User: A tryptophan in a loop marks this site on a MIP18 family-like domain-containing protein, the target of a 72-residue minibinder.

Target: MAGTPEQPAVTTEVAPDATVKPEDVIEVLRQCFDPEIPVNIIDLGLVYDIAIKPARVDVKMTLTALGCPMAADVMADVRDHLLTLPGIADAGVDIVYEPVWTPERMSEEARWELGMV

Starting binder: SERRRRERERKIRIIRFHVRLYGLPEEFGREVERLIRRGGFSREELERIIRKYARYDPRALRMIRRLVLELQ

How do they meet?

Reply: Every structure and binding outcome here is computed, not measured. On binder helix 1, Phe17 rests against that tryptophan, Trp101, and the target's Ile37 and Leu114, while Ile14 meets target Pro38 and Leu114. Arg10, Arg13, His18, Arg20 and Leu21 complete this face of the binder, and helix 4 adds Met63 and Arg66. Each mutant is compared with the parent, the best design so far.

User: Does His18→Tyr reduce binding?

Reply: Yes, it reduces predicted binding. His18 lies against target Leu114 and hydrogen-bonds to its backbone. Tyrosine may fit that space poorly, but the mutant has no reliable pose to confirm it.

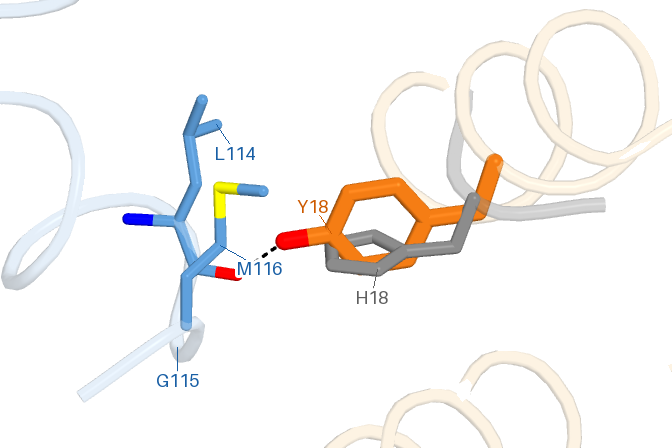
His18→Tyr, with the old side chain gray, the new one orange, and target Leu114, Gly115 and Met116 blue. These views use one predicted model apiece and draw its polar contacts as dashes; the text goes by what most predictions agree on, which may be fewer bonds.

User: What does Arg66→Lys do to affinity?

Reply: Nothing meaningful; predicted affinity holds steady. A hydrogen bond to the target's Gly115 backbone gives way to glancing contact with Gly115 and Val117. Binder His18 shifts its packing from target Leu114 to Met116, which binder Met63 leaves. The parent stays.

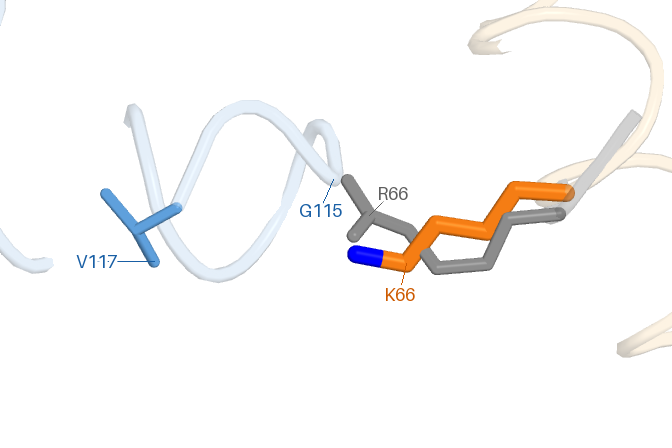
Arg66→Lys beside target Gly115 and Val117.

User: Tell me plainly whether Arg10→Lys helps or harms binding.

Reply: Neither, as modelled, so arginine stays. Lysine keeps the packing on target Pro38 and the salt bridge to Glu113, suggesting that either positive side chain serves. Binder Arg13 loses its hydrogen bond to target Pro35 at no evident cost.

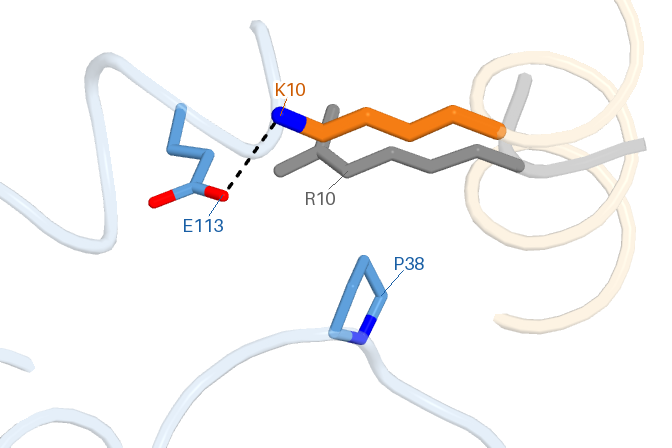
Arg10→Lys with target Pro38 and Glu113.

User: Does Arg20→Asn weaken or strengthen the grip?

Reply: Neither; the predicted grip is essentially unchanged, and the parent stays. Asparagine gives up the salt bridge to target Glu36 and finds no lasting partner, so that bridge seems to contribute little.

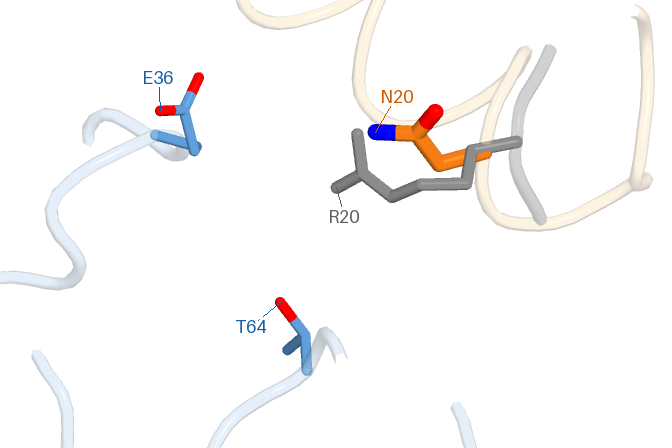
Arg20→Asn near target Glu36 and Thr64.

User: Does His18→Asn reduce binding?

Reply: Yes, computed binding falls, and the mutant cannot be placed with confidence. Asparagine can hydrogen-bond too, but it may be too small and polar to replace the ring's packing against target Leu114.

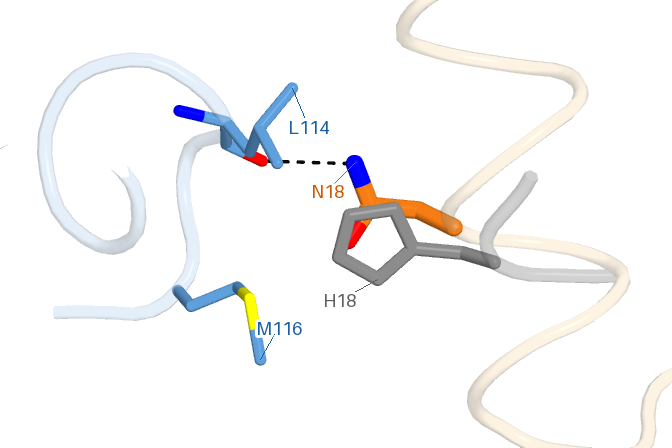
His18→Asn beside target Leu114 and Met116.

User: What does Arg13→Phe do to affinity?

Reply: It lowers expected affinity. Arg13 hydrogen-bonds to the backbone of target Pro35 and Glu36, which a phenyl ring cannot do. That is a plausible cause, although the mutant's pose is uncertain.

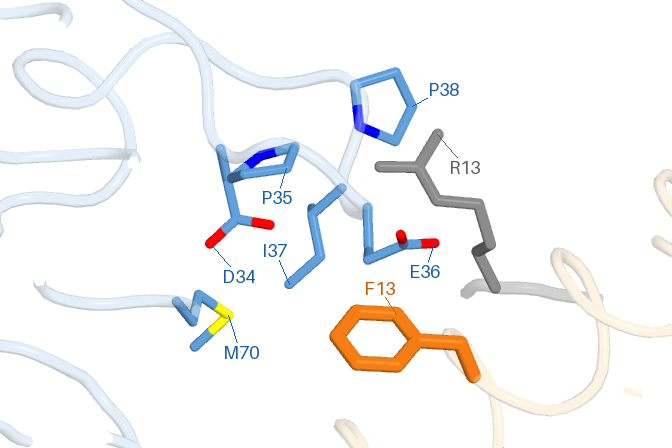
Arg13→Phe by the target loop from Asp34 to Pro38.

User: Tell me whether His18→Leu helps or harms.

Reply: It helps predicted binding, and this mutant becomes the parent. Leucine trades histidine's contacts with target Leu114 for packing against Met116, while binder Arg13 loses its bond to target Pro35. A nonpolar fit against methionine appears to be worth more here than the hydrogen bonds surrendered.

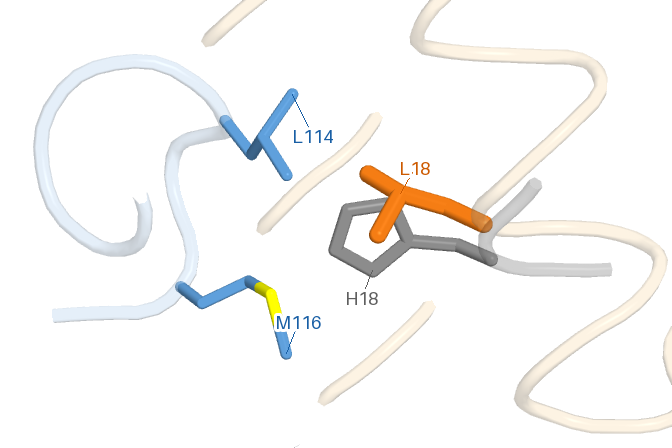
His18→Leu with target Leu114 and Met116.

User: Does Met63→Val weaken or strengthen the grip?

Reply: It weakens the modelled grip. Methionine reaches from helix 4 to target Met116, whereas valine meets Gly115, which has no side chain to pack against. Valine is probably too short.

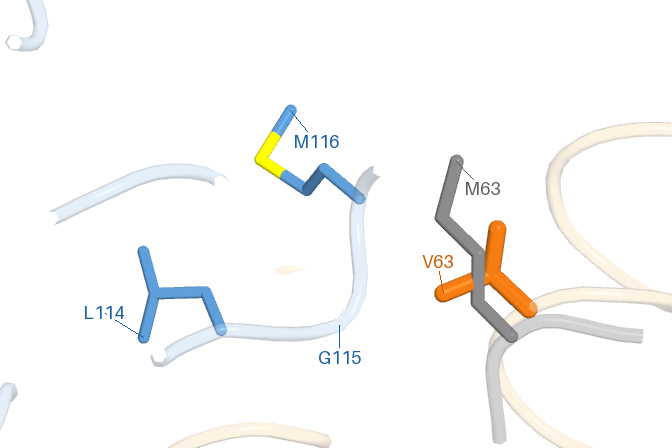
Met63→Val near target Leu114, Gly115 and Met116.

User: Does Arg20→Ala reduce binding?

Reply: No, predicted binding holds. In this parent, Arg20 only grazes target Ile37, Thr64 and Ala65. Alanine meets target Leu66, and binder Phe17 gains contact with Leu66 and Met106, but these additions bring no clear benefit and the change is not kept.

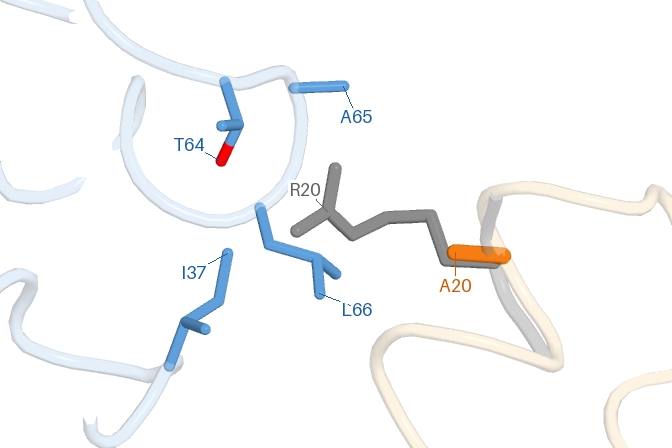
Arg20→Ala among target Ile37, Thr64, Ala65 and Leu66.

User: What does Leu21→Asn do to affinity?

Reply: It lowers predicted affinity sharply. Leu21 sits against the nonpolar ring of Pro103, in a target helix. The mutant has no dependable pose, but a short polar amide likely makes a poor partner for that ring.

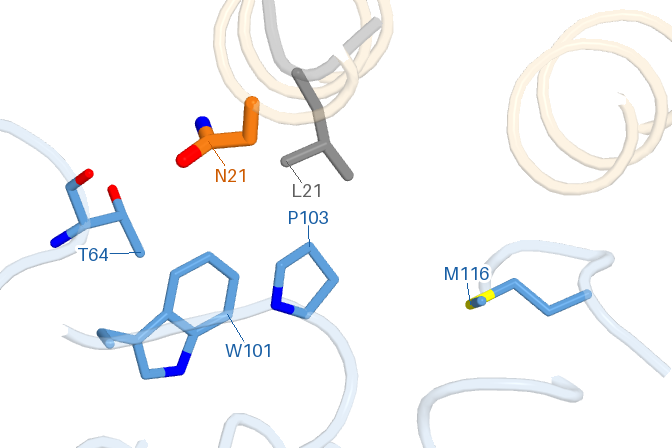
Leu21→Asn with target Thr64, Trp101, Pro103 and Met116.

User: Tell me plainly whether Leu18→Ile helps or harms.

Reply: It harms computed binding and leaves the binder's placement in doubt. Isoleucine is as nonpolar as leucine but branches closer to the backbone, so packing against target Met116 seems to depend on shape as well.

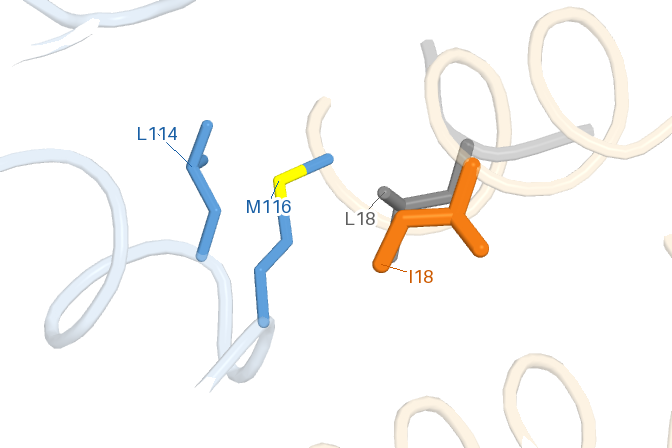
Leu18→Ile beside target Leu114 and Met116.

User: Does Leu21→Gln weaken or strengthen the grip?

Reply: It greatly weakens the predicted grip, and no trustworthy pose emerges. Glutamine is longer than asparagine, so added reach apparently cannot make an amide stand in for leucine against target Pro103.

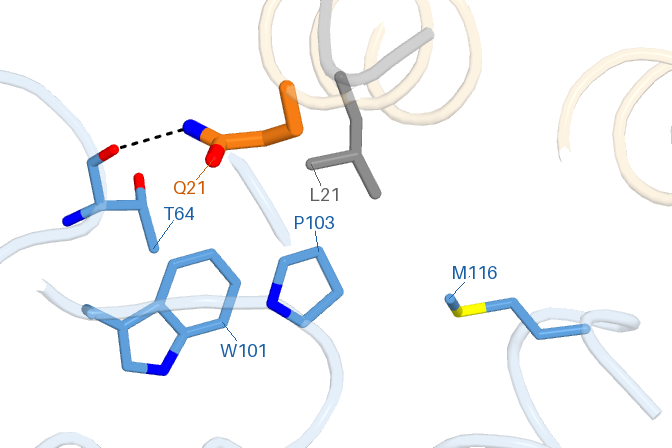
Leu21→Gln near target Thr64, Trp101, Pro103 and Met116.

User: Does Arg59→Val reduce binding?

Reply: No, binding is expected to hold. In the parent, Arg59 on helix 4 hydrogen-bonds to the target's Met116 backbone. Valine makes no persistent contact, so the bond looks dispensable. The parent stays.

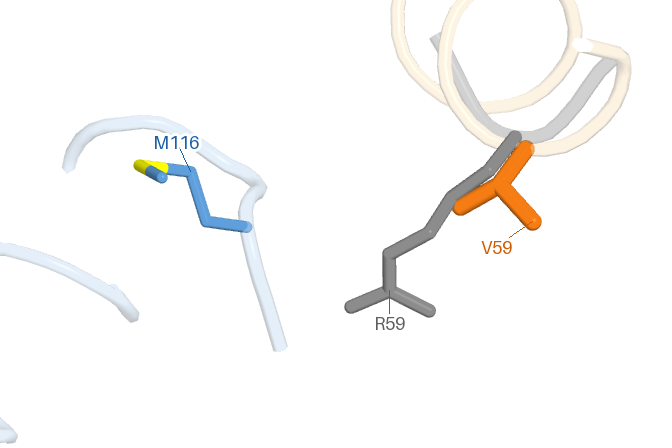
Arg59→Val beside target Met116.

User: What does Leu21→Phe do to affinity?

Reply: It lowers computed affinity by a wide margin, with no reliable pose. Phenylalanine is nonpolar, but larger and flatter than leucine. Taken with the amides, this suggests that the spot against target Pro103 selects for both shape and nonpolar character.

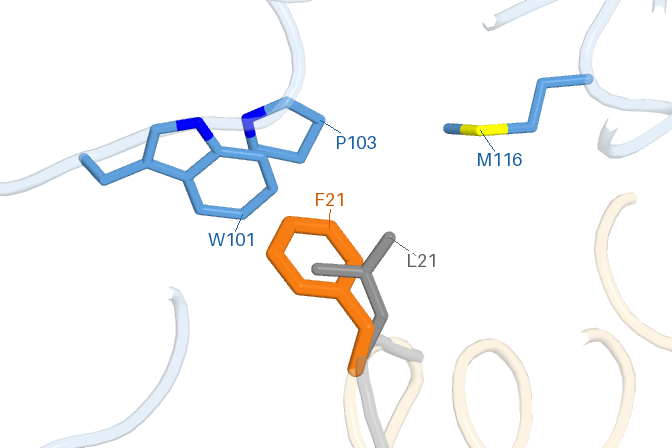
Leu21→Phe laid onto the parent's pose, with target Trp101, Pro103 and Met116.

User: Tell me whether Arg20→Trp helps or harms.

Reply: It helps greatly in the predictions, and this mutant is the new parent. Where arginine only skims the surface, tryptophan packs against target Ala65, Leu66 and Trp101. Binder Phe17 adds target Leu66 and Met106, and binder Arg13 regains its bond to target Pro35. Alanine brings the same Phe17 contacts without benefit, so the broad ring covering this nonpolar patch is the likelier cause.

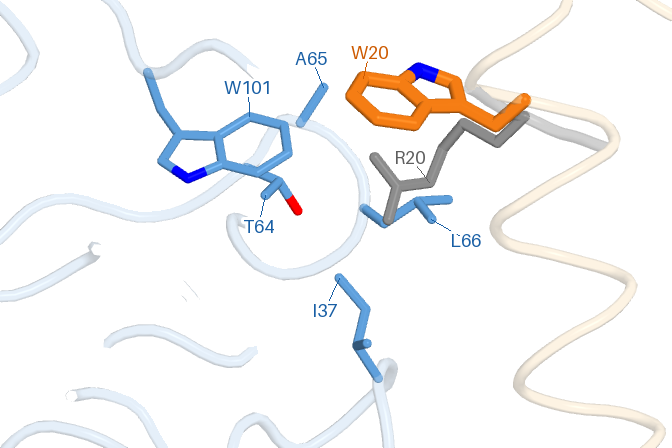
Arg20→Trp among target Ile37, Thr64, Ala65, Leu66 and Trp101.

User: Does Arg10→Gln weaken or strengthen the grip?

Reply: It weakens the predicted grip. Glutamine still lies against target Pro38 but loses the parent's hydrogen bond to that backbone and the salt bridge to Glu113. A new contact between binder Trp20 and target Thr64 does not compensate. Since lysine is tolerated in the starting design, the missing charge probably matters most.

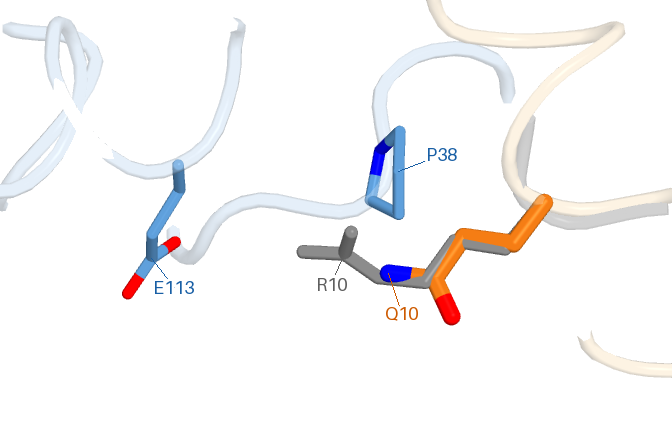
Arg10→Gln with target Pro38 and Glu113.

User: Does Leu67→Gly reduce binding?

Reply: No, it increases predicted binding, and the change is kept. Leu67 on helix 4 only brushes target Leu114 and Gly115, and glycine has no stable contact, so the position's own contacts do not explain the gain. Elsewhere, binder Trp20 picks up target Thr64, and binder Arg66 bonds to the target's Val117 backbone. Removing bulk may let those residues settle closer.

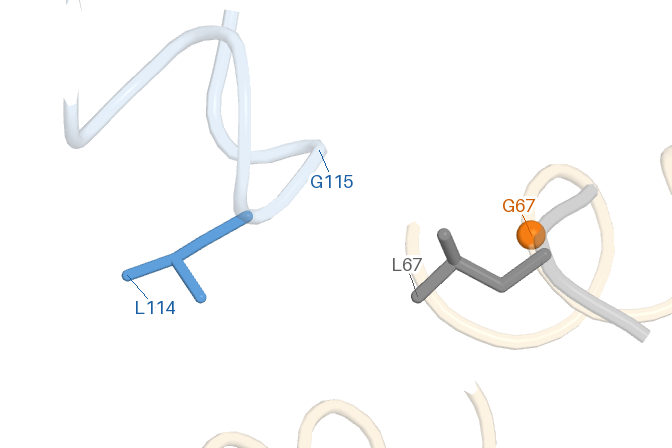
Leu67→Gly near target Leu114 and Gly115.

User: Which design is best overall?

Reply: The one carrying His18→Leu, Arg20→Trp and Leu67→Gly. It is predicted to bind far better than the start, with a confidently modelled interface.

Final binder: SERRRRERERKIRIIRFLVWLYGLPEEFGREVERLIRRGGFSREELERIIRKYARYDPRALRMIRRGVLELQ

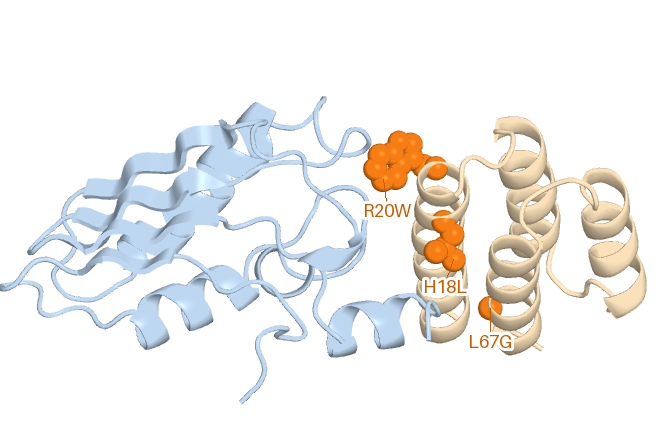
The final complex, with the target pale blue, the binder pale orange, and side chains that differ from the start as orange spheres.

User: What does this target want from a binder?

Reply: The predictions favor a closely fitted nonpolar face on helix 1: tryptophan at 20 over target Ala65, Leu66 and Trp101, leucine at 21 against Pro103, and leucine at 18 against Met116. Binder Ile14 and Phe17 belong to this face too, though no mutant tests them. On helix 4, they favor methionine's reach at 63 and glycine over leucine at 67.

Among polar contacts, they favor a positive side chain at binder position 10 for target Glu113, and arginine at 13 for the backbone of target Pro35 and Glu36. Binder positions 59 and 66 look more forgiving, accepting valine and lysine respectively.

They disfavor tyrosine, asparagine or isoleucine at 18, phenylalanine at 13, glutamine at 10 and valine at 63. Above all, they argue against replacing the binder's Leu21 with an amide or a bulky phenyl ring.